# Substitutions in a minibinder against a bacterial universal stress protein

The starting design was a 77-residue minibinder that lay edge to edge with a β-strand of its target, a bacterial universal stress protein.

Target sequence: MGWKGYTDTRERIFGEVADQVIRHAPCDLLLLKIAEEKQFRRCLFPTAGGPHAQLAAEFLNVLGKAFEMEVTASYVVPPGASEDQRSEAERWIEKTLVHFDVTLPLETQLIEAESVAGGLALASRDCDLVVIGAAKEPLFRKMLLGEIPEKVARHSPASVLVVKRYEGTVKSLFKRLMG

Starting binder: MEVEVIPSSPDIEYEIERNPDGSITVTIRYGDKESIIVIDGNEIVVAMPPREEGENLRYIFLEEGDVIKIFVPVKKN

Binder N42, I44, V46 and M48 formed backbone hydrogen bonds with target I34, L32, L30 and D28, respectively. On one side of this pairing, binder V38 and V45 met the target helix bearing V17 and A18. On the other, binder R58 and L62 reached target V62 and F67. All structures and changes in binding described here were computed, not measured.

## Step 1: D21S

Against the starting design, the D21S variant was predicted to lose on affinity. Binder D21, in a loop, had only grazed target V17, yet with serine the complex could not be modelled reliably. So marginal a contact did not explain the loss.

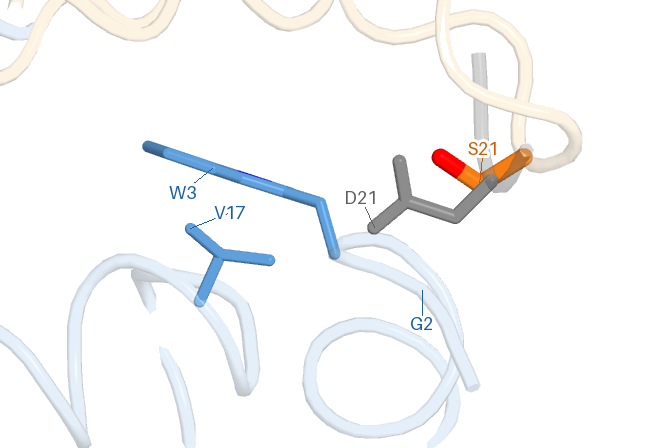
D21S near target G2, W3 and V17, with the old side chain in gray, the new one in orange and target residues in blue. Throughout, dashed lines are the polar contacts of just the one model drawn; the text counts only contacts that most of the models share.

## Step 2: R51Q

R51Q made about no difference to predicted binding and was not kept. Glutamine preserved this binder loop's backbone hydrogen bond to target D28 but gave up arginine's salt bridge with E58 and contact with L55. Binder R58 meanwhile gained target F59. The salt bridge appeared dispensable in this setting.

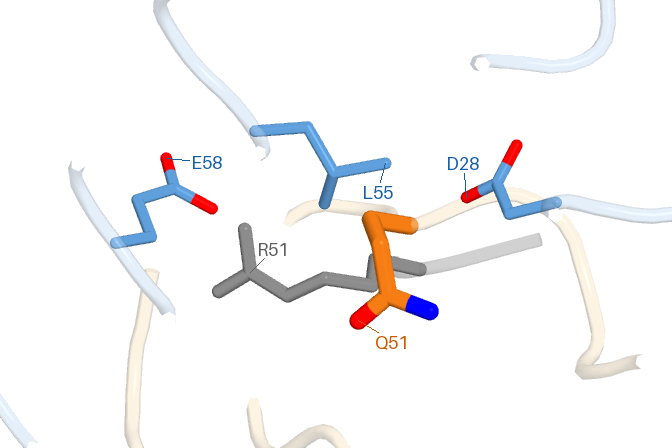
R51Q with target D28, L55 and E58.

## Step 3: V38T+E63K

With V38T+E63K, the binder was expected to bind better, and this became the running best. Threonine lost valine's hold on target V17 and A18. Lysine at binder position 63 exchanged a salt bridge with target K38 for packing against I34, and binder F61 gained target L32. The added nonpolar contact may have helped, but neither substitution was tested alone.

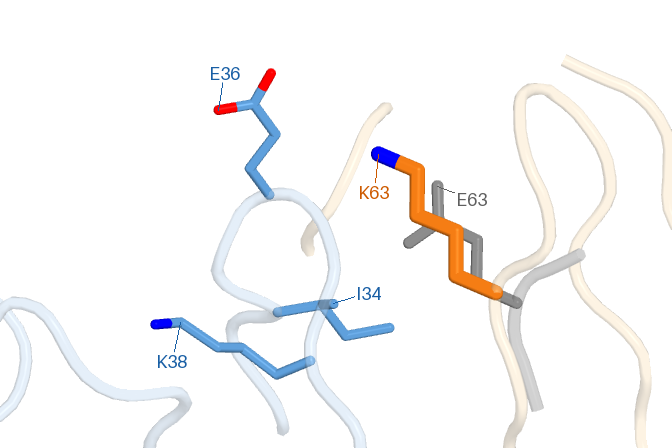
E63K with target I34, E36 and K38.

## Step 4: V46W

V46W plausibly bound far worse, according to the prediction. Binder V46 sat in the middle of the paired strand, hydrogen-bonded to target L30 and resting against its side chain. Tryptophan yielded no dependable model of the complex, probably because its large ring did not fit there.

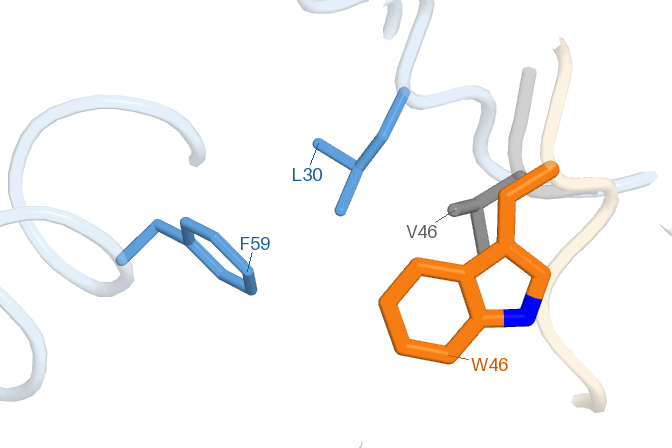
V46W with target L30 and F59.

## Step 5: D40K

Against the running best, D40K won on predicted affinity and was carried forward. Neither aspartate nor lysine held a steady target contact from this strand position, although binder N42 regained a hydrogen bond to the backbone of target I34, lost in step 3. Reversing the charge may have suited nearby target E16, with which K40 formed a salt bridge in later models.

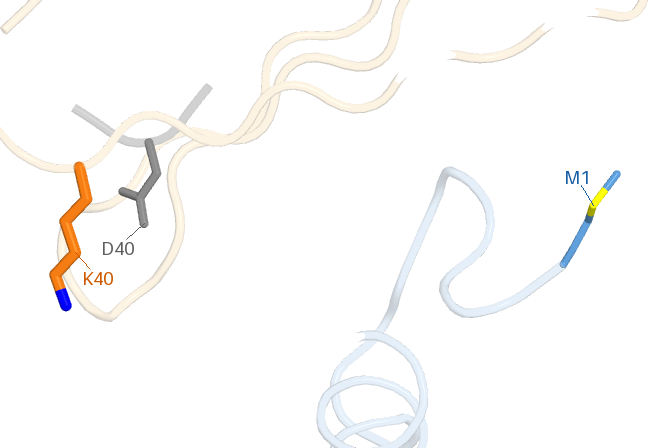
D40K with target M1.

## Step 6: V46P+A47S

The computed consequence of V46P+A47S was a large loss of binding, and the binder could not be placed with confidence. Proline lacks the amide hydrogen used in strand pairing and probably disrupted the bond to target L30. Serine also put a polar group where alanine had touched target C27, so the two effects could not be separated.

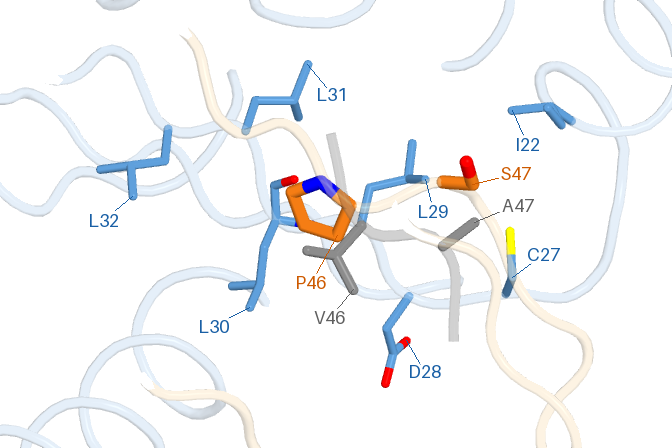
V46P+A47S laid onto the earlier design's pose, with target I22 and C27 through L32.

## Step 7: R58Y

Once R58Y was made, the binder was predicted to bind far better, giving a new running best. Arginine, on the strand following the paired one, had been touching target F59. Tyrosine lay against E58, F59 and V62, its flat ring apparently suiting this largely nonpolar helix face. Binder R51 also switched its salt bridge from target E58 to D28.

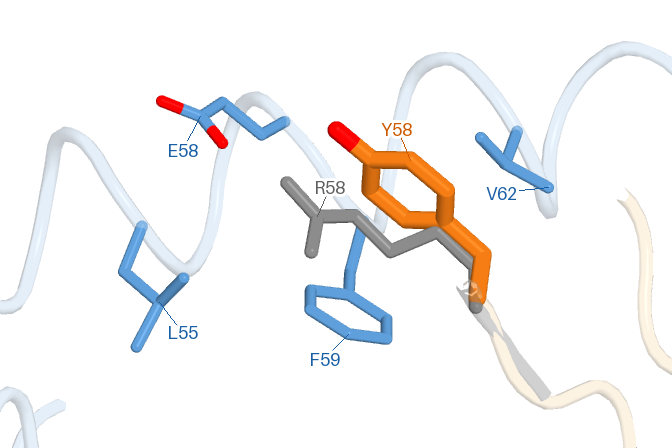
R58Y with target L55, E58, F59 and V62.

## Step 8: V45Y+Y58N

The model suggested that V45Y+Y58N bound far worse. Binder V45 had nestled among target V17, V21 and L31, whereas tyrosine met F14 and L31. Asparagine at binder position 58 retained only target F59. The binder shifted, and its K40 lost the salt bridge with target E16. Crowding at one position and lost coverage at the other could both have contributed.

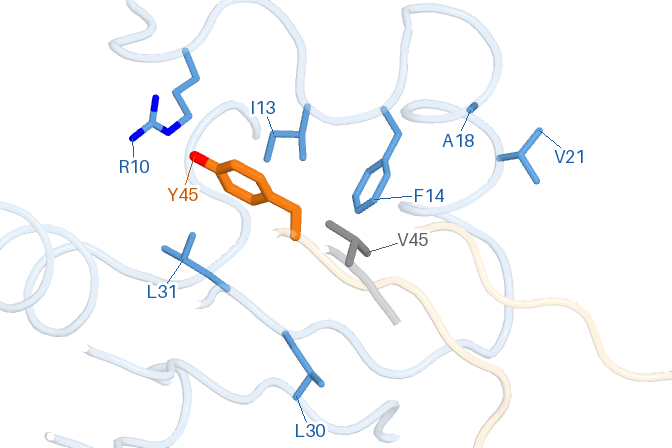
V45Y with target R10, I13, F14, A18, V21, L30 and L31.

## Step 9: E43L

E43L roughly tied with the running best on predicted affinity and was set aside. Glutamate, near the start of the paired strand, had touched target F14, and leucine added I13, V17 and K33. Broader contact here brought no evident benefit.

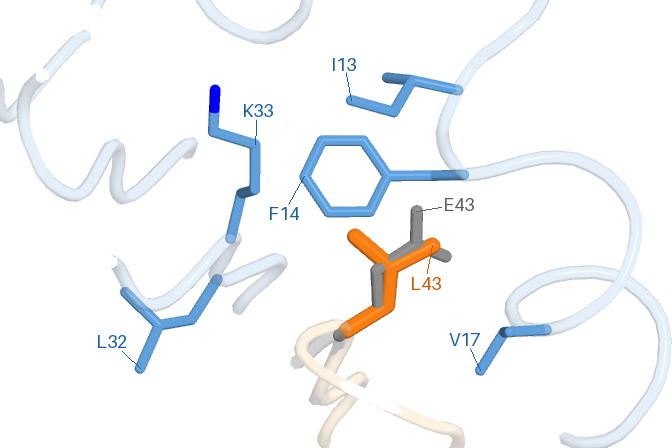
E43L with target I13, F14, V17, L32 and K33.

## Step 10: E43P+P50Y

E43P+P50Y brought a large predicted loss, with no trustworthy binding arrangement. Proline entered the paired strand beside target F14, while tyrosine replaced the loop proline that had rested on target C27 and Y166. A distorted strand or a loosened loop could account for the result.

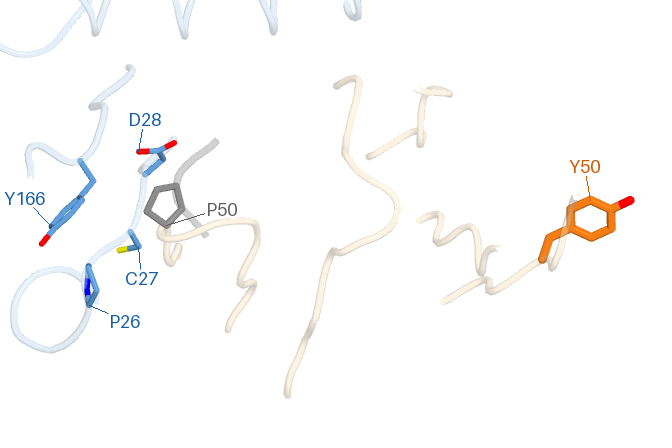
P50Y laid onto the earlier design's pose, with target P26, C27, D28 and Y166.

## Step 11: K40R

With K40R, the binder was expected to bind far worse. Lysine's salt bridge with target E16 gave way to no lasting contact, and binder R51 lost its bridge with target D28. Positive charge alone seemed insufficient, perhaps because arginine's broader head group sat differently.

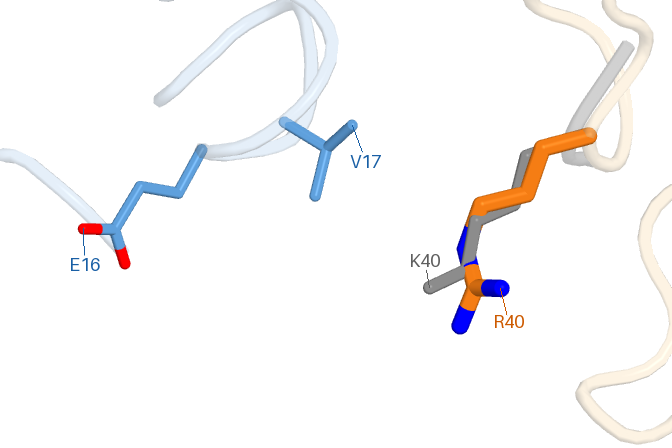
K40R with target E16 and V17.

## Step 12: N42F+A47G

N42F+A47G plausibly bound far worse in the model. Phenylalanine kept asparagine's backbone bond and packing with target I34. Glycine lost alanine's firm contact with target C27, only brushing it and its neighbors. Glycine's flexibility may have weakened the strand, though its effect was not isolated.

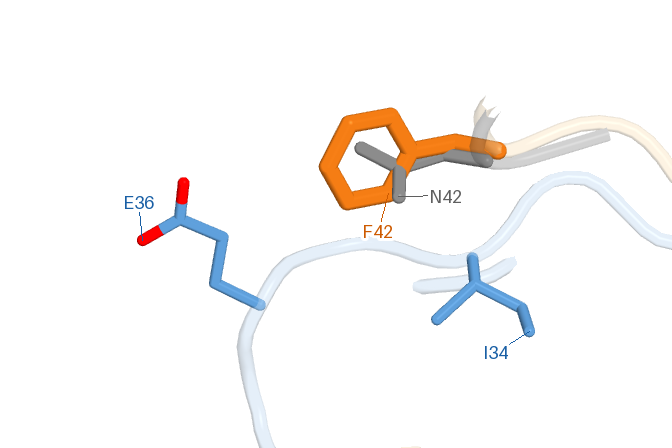
N42F with target I34 and E36.

## Step 13: F61L

Against the running best, F61L lost heavily on predicted affinity. Binder F61 had pressed against target L32, whereas leucine only skimmed L32, F40 and F67. Binder T38 and V45 also lost target V17, and K40 lost E16. The smaller side chain probably underfilled this hydrophobic site.

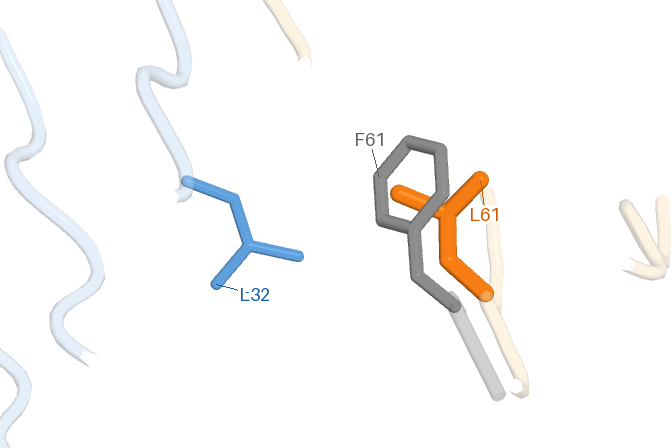
F61L with target L32.

## Step 14: K40R+Y59W

The predicted effect of K40R+Y59W was a large loss. Arginine again failed to bridge to target E16 and merely brushed G15. Tryptophan at binder position 59, like tyrosine, made only glancing contact around target F59 and L63. K40R alone had produced a large loss, so Y59W evidently offered no rescue.

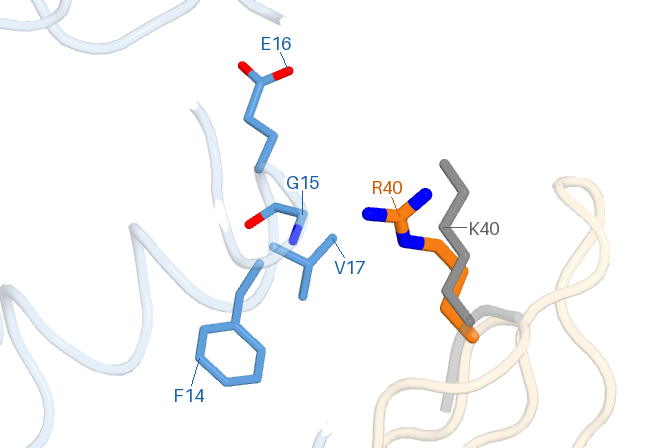
K40R with target F14, G15, E16 and V17.

## Step 15: R51M

When R51M was made, the binder was predicted to bind far worse. Methionine kept the backbone bond to target D28 and the L55 contact, and added F59, but could not form the salt bridge with D28. Binder K40 also lost target E16. Since glutamine had been tolerated in an earlier background, this position may need polarity more than charge, or the D28 bridge may have become important after R58Y.

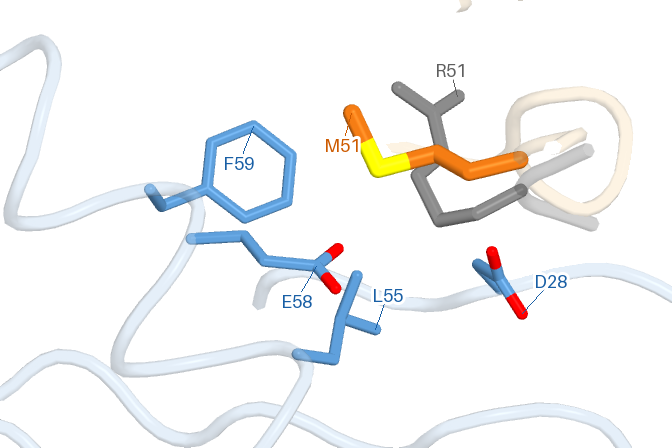
R51M with target D28, L55, E58 and F59.

## The final design

The best design overall carried V38T+D40K+R58Y+E63K. It was predicted to bind far better than the starting design, through a confidently modelled interface.

Final binder: MEVEVIPSSPDIEYEIERNPDGSITVTIRYGDKESIITIKGNEIVVAMPPREEGENLYYIFLKEGDVIKIFVPVKKN

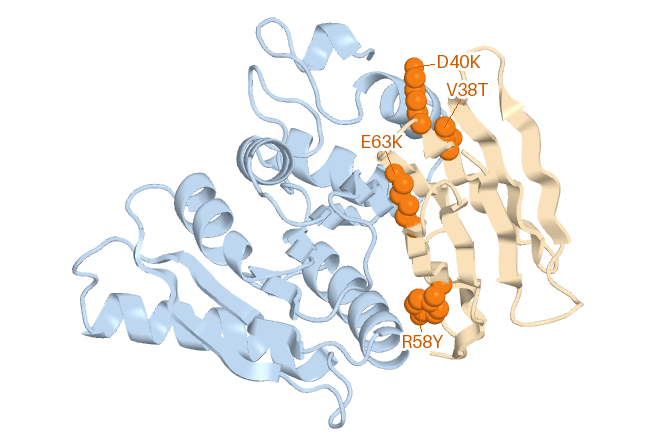
The whole final complex, with the target in pale blue, the binder in pale orange and the side chains that differ from the start as orange spheres.

## What the target wants from a binder

The predictions favored an unbroken strand pairing, with binder N42, I44, V46 and M48 running along target I34 to D28. Compact nonpolar side chains suited binder positions 45 to 47. Tryptophan at 46 was strongly disfavored, as were paired substitutions that put proline or glycine into this strand or tyrosine at 45. Position 43 accepted either glutamate or leucine.

Beside the pairing, the predictions favored aromatic rings: binder Y58 against target E58, F59 and V62, and binder F61 against target L32. Binder I60 covered the adjoining helix surface from V62 to F67.

At the margins, they favored lysine specifically at binder position 40, facing target E16, and a polar residue at 51, where arginine paired with target D28. Binder T38 and K63 were supported only as a pair. The models argued against arginine at 40, methionine at 51, leucine at 61 and, for reasons the contacts did not reveal, serine at 21.